# Nanobody mutations against a MOSC domain protein

The nanobody covers a patch of loops and strands on a MOSC domain-containing protein from Neisseriales, where small nonpolar side chains lie among aromatic and charged ones. All structures here are models, and computation, not experiment, decides whether a mutation strengthens binding, weakens it or leaves it alone.

Target: MPMLTALYRYPVKSAHGDALAHCRVDARGLPDDRSWMVADPDGRFITGRECPQLVTVAATVDEAGLHVAAPGREPLTVSRAAFTEPHPAVVWRDGFEAWHGPHAADDWFSDFLDRPVRLMHTGDTRRRVSAFPDIPLSFADGFPLLLIGDASRRQLEHWVGRPLEMARFRPNLVIDGADAFAEDGWKRLRIGEVELELVRPCERCVFTTIDPDTGVRSADGEPLRTLARYRRGERGVLFGQNALVRRGGMLTVGSAVEVLKAA

Starting nanobody: EVQLVESGGGLVQPGGSLRLSCAASGSESDFVLKAWYRQAPGKGRELVAGIDNRGETIYADSVKGRFTISRDNAKNTLYLQMNSLRPEDTAVYYCAFFELDIRKFTPDIYWGQGTLVTVSS

Folding the sequences together gives this model.
Amino acid sequence: MPMLTALYRYPVKSAHGDALAHCRVDARGLPDDRSWMVADPDGRFITGRECPQLVTVAATVDEAGLHVAAPGREPLTVSRAAFTEPHPAVVWRDGFEAWHGPHAADDWFSDFLDRPVRLMHTGDTRRRVSAFPDIPLSFADGFPLLLIGDASRRQLEHWVGRPLEMARFRPNLVIDGADAFAEDGWKRLRIGEVELELVRPCERCVFTTIDPDTGVRSADGEPLRTLARYRRGERGVLFGQNALVRRGGMLTVGSAVEVLKAA
Amino acid sequence: EVQLVESGGGLVQPGGSLRLSCAASGSESDFVLKAWYRQAPGKGRELVAGIDNRGETIYADSVKGRFTISRDNAKNTLYLQMNSLRPEDTAVYYCAFFELDIRKFTPDIYWGQGTLVTVSS
Repeated sequence: MPMLTALYRYPVKSAHGDALAHCRVDARGLPDDRSWMVADPDGRFITGRECPQLVTVAATVDEAGLHVAAPGREPLTVSRAAFTEPHPAVVWRDGFEAWHGPHAADDWFSDFLDRPVRLMHTGDTRRRVSAFPDIPLSFADGFPLLLIGDASRRQLEHWVGRPLEMARFRPNLVIDGADAFAEDGWKRLRIGEVELELVRPCERCVFTTIDPDTGVRSADGEPLRTLARYRRGERGVLFGQNALVRRGGMLTVGSAVEVLKAA
Repeated sequence: EVQLVESGGGLVQPGGSLRLSCAASGSESDFVLKAWYRQAPGKGRELVAGIDNRGETIYADSVKGRFTISRDNAKNTLYLQMNSLRPEDTAVYYCAFFELDIRKFTPDIYWGQGTLVTVSS
């Protein structure tokens, strides 16, 4: 029986993830996942490829708001309520309204990246998943959840010939106890009271070549080179499955994963 | 190295009560979640109840109002009080302690060996 072995949230897009033992999910995915974004002064998403050092920013959330920290810098805390100023935001090709406000957050990230930037918050966003217009979307690329089997990471690690951290792939859910790439065939899952629909393979890019602890890009283009050899699809290089929440509830690491429908 | 030992299982009639205990020994660590899971024959392991490092509790819908999780940090022991037991509560019950290692992205989970609870008339 497959098992949920890890849960991750990424409060700030492209920043370091936050491992969880349990979390409630709803149609937006994990609460506060990709709910903040570092943007240029025009509101355009600054990619992790452009500023790979963002992966070293630790980002966590609680009732007081967002907490960020980086080596050699004073930590920052900002409340959700401080983001009161509407401003256009752009993620890839999607333009929509987002929220801005705290100068301290802008200053912190501008100093960290050595360029003028703004910290933006999704707020009560009108952004939606393109193919599923009833599903709200944060600053995530296209879907509220990413699921990866740990056996798939281990197989990729074997092909590459050196250790590869799961954090590199930025999943929200990690499943183990199934064969490598079994998640490519899953359509509907149940975990406790939660039901997920797996709707689209995740296309991977050069961001996967960035070390999630140091921000350093690999010199040999791995693991993307190996993924291109074994995992090429019609529209790109595939690793992991994008998912929607069809029934919300509590996710807890260690819970059994029931495959309700497979292709 | 943490070792967990469950006790308190047994045979009980429907409507009865049992109290499970989980004694932890070995190196002291900061655990982010302490929980009870159960596994009925032919089924997957499912969460029953949990208590996190802030003291907040989680319960499966099937046990809310009947089961109570608690802890005694001085004795390094986790408890599950099970009241109004039903035949569908029959399972092997496991305790689990979750440790986040700042050097790992995946939590380490320490499992006990389990204690059998049978609810039958």

Numbering is sequential along each chain. Initially, the binder's CDR1 meets target Ala21 and His22, CDR2 meets His22 and Met250, and CDR3 reaches Tyr8 and Ala167, while the framework lies against Thr252 to Ala256. Each mutant is made from, and compared with, the best design so far, called the incumbent.

## T106I

Q: What does swapping threonine for isoleucine do in CDR3?

A: Predicted affinity falls sharply, and the starting design remains the incumbent. Binder Thr106 only grazes target Thr5 and Ala6. The mutant has no reliable placement, so contacts cannot explain the loss.

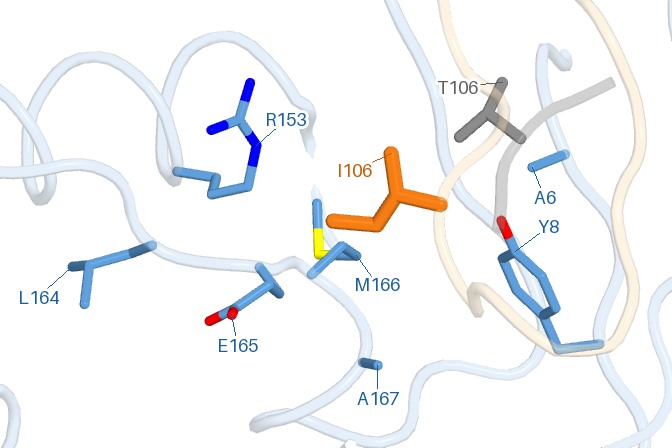
T106I near target Ala6, Tyr8 and Met166, with the old side chain gray, the new one orange and target residues blue. Only one of the repeated predictions is pictured each time, with dashes for its possible hydrogen bonds; the text counts only contacts that most of the models share.

## I58V, I102P and F105W

Q: How does a smaller CDR2 residue combine with proline and tryptophan in CDR3?

A: The mutant is predicted to bind far worse and is dropped. In the incumbent, Ile58 rests on target His22 and Met250, residue 102 makes no lasting contact, and Phe105 lies against target Tyr8 and Ala167. With no dependable new pose, the cause stays open.

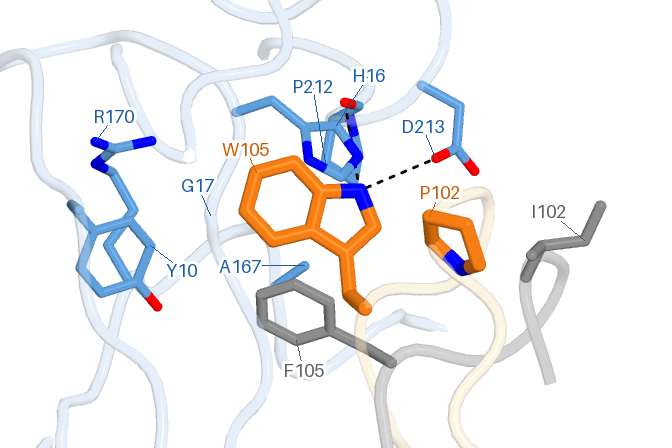
F105W and I102P beside target Tyr10, His16 and Asp213.

## V32L, I58P and T106I

Q: What if T106I comes with leucine in CDR1 and proline in CDR2?

A: The modelled interface improves, and all three mutations carry forward. The pose shifts. Binder Val32 only brushes target Ala21, whereas the longer Leu32 packs against Leu20 and Ala21. Pro58 keeps target His22 but leaves Met250, and Ile106 reaches target Asp150 and Val174. The binder's Asp52 and Glu56 now hydrogen-bond to His22. Since T106I alone is deleterious in the model, its effect may depend on the pose.

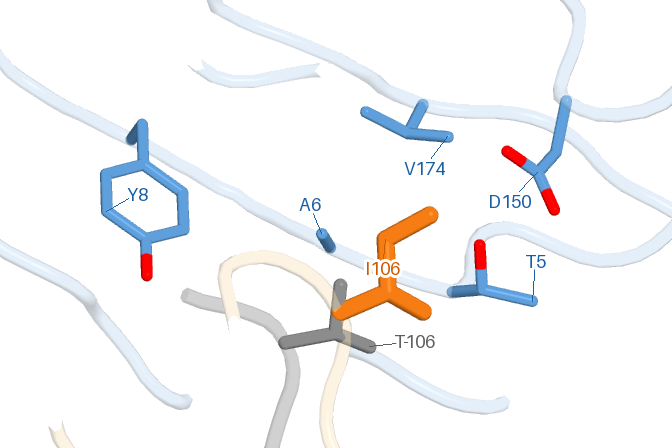
T106I among target Tyr8, Asp150 and Val174.

## F105Y, I106L and P107L

Q: What follows from changing three consecutive CDR3 residues?

A: A large predicted loss leaves the incumbent in place. Its Phe105 packs against target Tyr8, Met166, Ala167, Pro171 and Val174, with Ile106 alongside and Pro107 scarcely engaged. The mutant cannot be placed confidently; reshaping this stretch may disturb the whole loop.

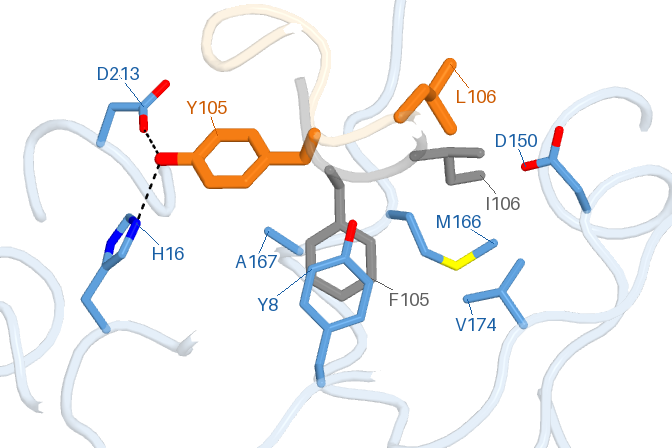
F105Y and I106L near target Tyr8, Met166 and Val174.

## L33F

Q: How does an aromatic ring fare at this CDR1 position?

A: Predicted affinity rises, giving a new incumbent. Binder Leu33 touches only target Ala21, while Phe33 also reaches Thr252 and Val253. The larger ring probably buries more nonpolar surface by bridging these two target segments. Elsewhere, binder Ile106 gains target Met166, and binder Glu56 loses its hydrogen bond to His22.

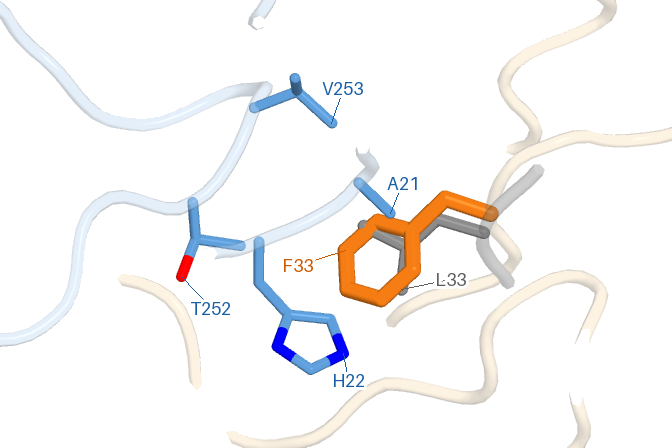
L33F among target Ala21, Thr252 and Val253.

## L32A, F98W and F105W

Q: What happens with alanine in CDR1 and two tryptophans in CDR3?

A: The modelled interface deteriorates badly, so the incumbent stays. Ala32 gives up the packing of Leu32 on target Ala19, Leu20 and Ala21. Trp98 keeps target Val253 and Gly254 and adds Thr5, but Trp105 retains only Met166, losing even the backbone hydrogen bond to Tyr8. Binder Ile106 also leaves target Asp150 and Val174. Lost packing in both loops is a likely cause.

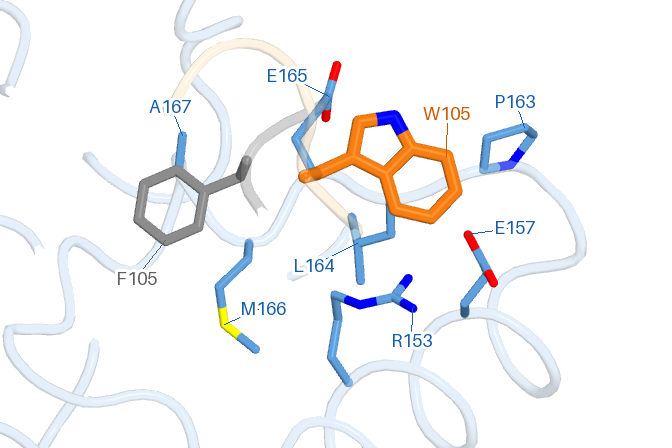
F105W near target Leu164, Glu165 and Met166.

## D52R, L100N and I109V

Q: How does a CDR2 charge reversal fare alongside two CDR3 mutations?

A: The combination is predicted to be strongly deleterious and is set aside. Binder Asp52 hydrogen-bonds to target His22, Leu100 hardly meets the target, and Ile109 rests on target Thr5. Arginine cannot replace aspartate as a hydrogen-bond acceptor, but without a trustworthy pose that explanation is tentative.

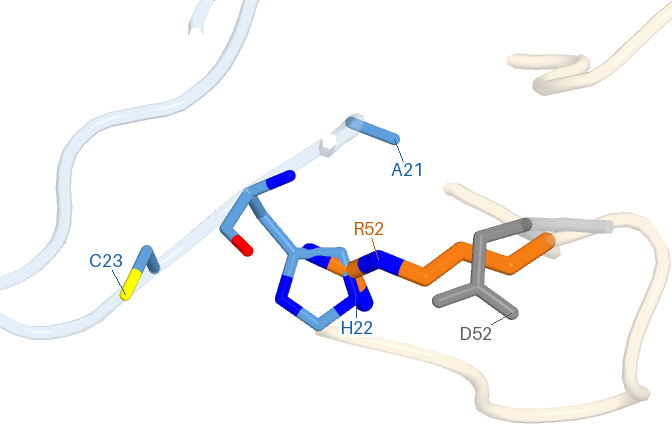
D52R beside target Ala21, His22 and Cys23, with the mutant superimposed on the earlier design's pose.

## P58V

Q: What does valine do in place of the CDR2 proline?

A: Predicted affinity falls steeply, and Pro58 is kept. Both residues pack against target His22. Binder Phe33 gains His22, and binder Phe105 trades target Val174 for Tyr10. These modest changes do not explain the loss; proline's restraint on the backbone may matter.

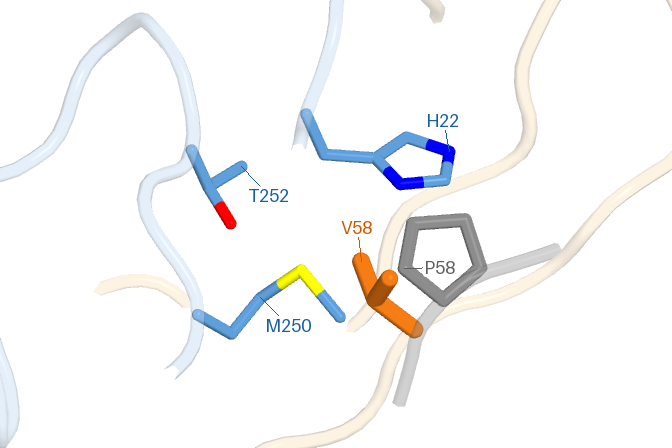
P58V near target His22, Met250 and Thr252.

## F98A and I102R

Q: What comes of removing a ring and adding a charge in CDR3?

A: The pair brings a predicted gain and enters the incumbent. Ala98 loses the packing of Phe98 on target Val253 and Gly254, and neither residue at 102 makes a stable contact. Binder Trp111 gains target Gly254 and binder Ile106 gains Thr5, but other packing disappears. The contacts offer no clear explanation.

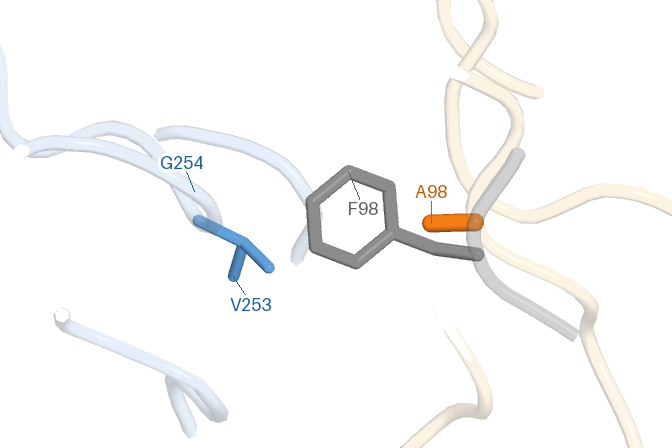
F98A beside target Val253 and Gly254.

## L32H, R54G and F105Y

Q: How do histidine in CDR1, glycine in CDR2 and tyrosine in CDR3 combine?

A: This mutant is predicted to bind worse and is not kept. Gly54 removes a positive charge near target Arg9, which should ease repulsion. However, the more polar His32 only skims target Ala21. Tyr105 keeps its backbone bond to target Tyr8 and packs against Glu165 and Ala167, leaving Met166, Pro171 and Val174. The lost packing may outweigh any electrostatic relief.

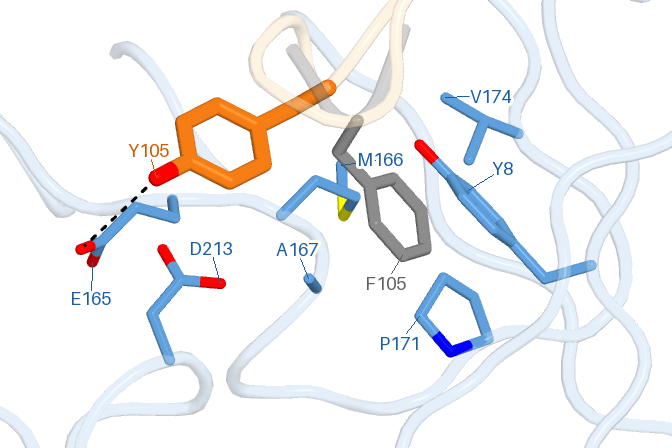
F105Y among target Tyr8, Glu165 and Ala167.

## L32V, D52S and I106T

Q: What if a side chain shrinks in each CDR?

A: The predicted loss is large, and the incumbent holds. The mutations replace Leu32 on target Ala19 to Ala21, Asp52 on His22, and Ile106 on Thr5, Asp150 and Val174. No convincing pose emerges, perhaps because the shorter side chains weaken all these anchors together.

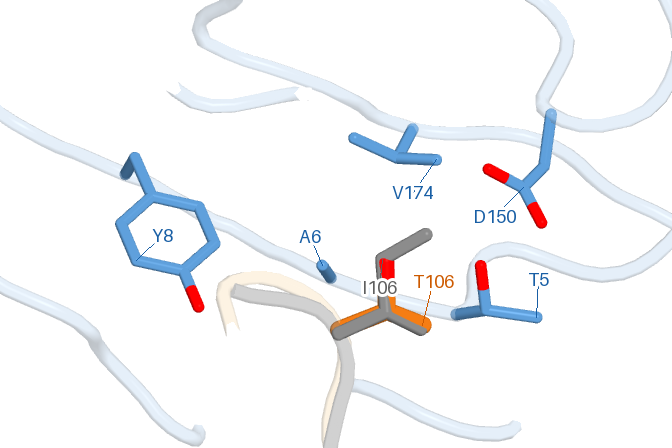
I106T near target Thr5, Asp150 and Val174.

## L32F, F33S and F105L

Q: What results from moving the CDR1 ring by one position and putting leucine in CDR3?

A: Predicted affinity drops far below the incumbent's, and the mutant is discarded. It alters the residue covering target Leu20 and removes the rings on target Thr252 and Tyr8. Serine is unlikely to replace phenylalanine's nonpolar surface, though the uncertain pose prevents assigning blame.

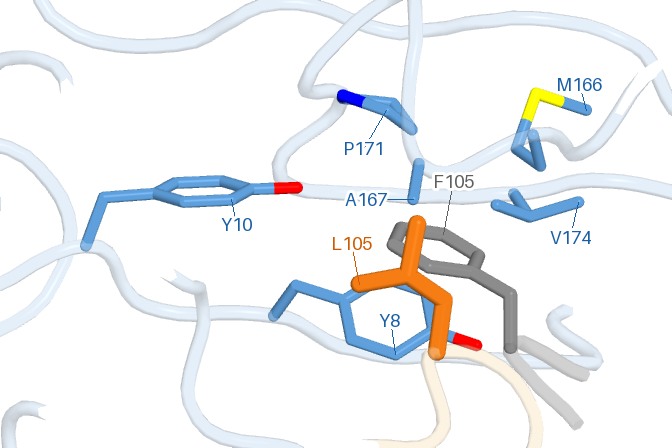
F105L near target Tyr8, Met166 and Pro171.

## F33L, P58V and F105W

Q: How do leucine in CDR1, valine in CDR2 and tryptophan in CDR3 fare together?

A: The modelled interface deteriorates greatly, leaving the incumbent unchanged. Leu33 keeps target Ala21 but loses Thr252, while Val58 matches proline's contacts with His22 and Met250. Trp105 exchanges target Met166, Pro171 and Val174 for His16 and Gly17. Earlier single mutations favor Phe33 and Pro58, so tryptophan need not be responsible.

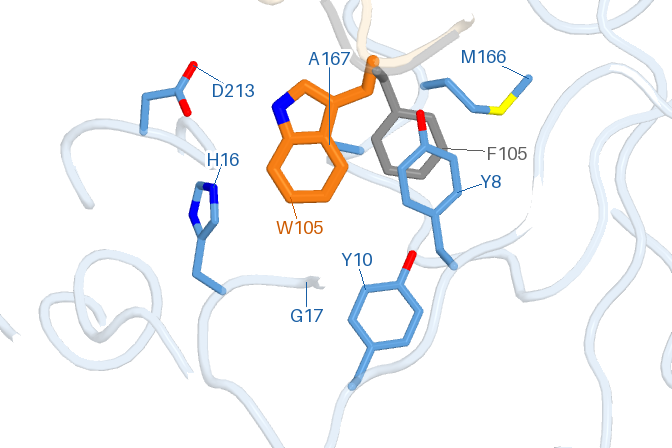
F105W among target Tyr8, His16 and Gly17.

## A98F, F105Y and P107S

Q: What happens when CDR3 regains phenylalanine and takes tyrosine and serine?

A: The mutant is predicted to bind better and becomes the incumbent. Phe98 again covers target Val253 and Gly254, while Ser107 gives up proline's contact with Ala6. Tyr105 leaves target Met166, Pro171 and Val174, packs against Tyr8, His16, Gly17 and Ala167, and hydrogen-bonds to the Gly17 backbone.

Binder Arg103 gains a backbone hydrogen bond to target His16 and a salt bridge with Glu165, although binder Arg45 loses its backbone bond to Ala256. Removing proline may let the loop settle differently, which could explain why tyrosine fares better here than in earlier combinations.

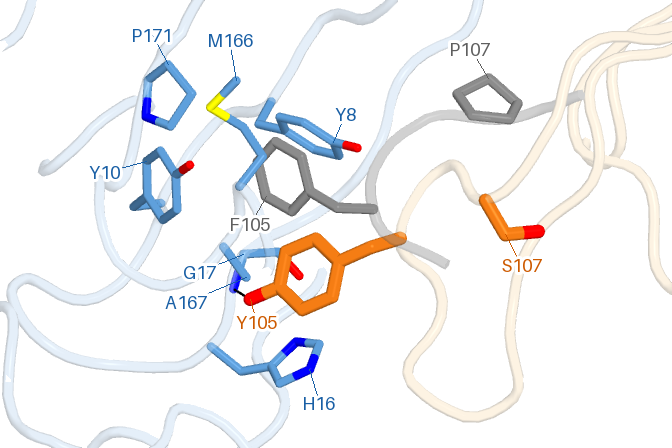
F105Y and P107S near target Tyr8, His16 and Gly17.

## E99R and Y105W

Q: What do a charge reversal and a larger ring do in CDR3?

A: They cause a large predicted loss and are not adopted. Neither Glu99 nor Arg99 holds a target contact. Trp105 keeps tyrosine's packing partners and adds target Met166 and a backbone bond to Tyr8, but loses the hydrogen bond to Gly17. Binder Arg103 also loses its bond to target His16. Extra packing may not compensate for these polar contacts.

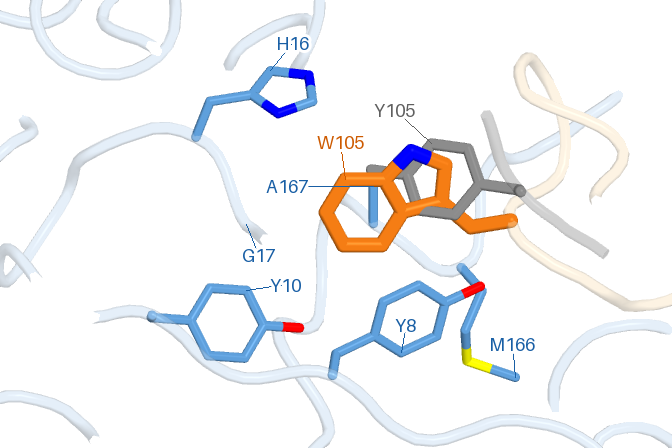
Y105W near target Tyr8, His16 and Gly17, with the old binder superimposed on the new pose.

## What this target wants from a binder

The best design overall carries V32L, L33F, I58P, I102R, F105Y, T106I and P107S. It has a confidently modelled interface and is predicted to bind far better than the start.

Final nanobody: EVQLVESGGGLVQPGGSLRLSCAASGSESDFLFKAWYRQAPGKGRELVAGIDNRGETPYADSVKGRFTISRDNAKNTLYLQMNSLRPEDTAVYYCAFFELDRRKYISDIYWGQGTLVTVSS

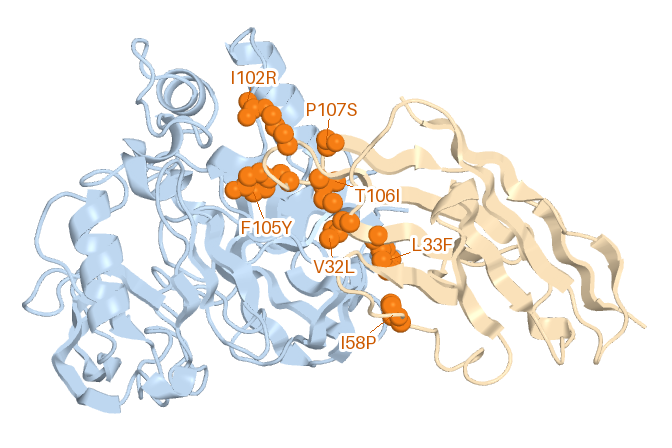
The final complex, with the target pale blue, the binder pale orange and side chains that differ from the start as orange spheres.

The predictions favor nonpolar coverage from CDR1: Leu32 on target Ala19 to Ala21, and Phe33 bridging Ala21, Thr252 and Val253. The binder's Tyr37, Leu47 and Phe98 extend this coverage across target Thr252 to Gly254, although Phe98 is not indispensable. At target His22, the models favor the acidic hydrogen-bond partners Asp52 and Glu56, with rigid Pro58 alongside.

In CDR3, the favored arrangement has Tyr105 bonding to target Gly17, Ile106 against Ala6 and Tyr8, and positive side chains facing an acidic patch. Binder Arg102 pairs with target Asp213, and Arg103 with Glu165 and Asp213.

The predictions argue against valine at binder position 58 and smaller residues at 33. Replacing Leu32 or Asp52, or putting tryptophan at 105, also looks unfavorable, though these are tested only in combinations. Tyr105 and Ile106 appear in both predicted gains and losses, so their value seems to depend on the rest of the binder.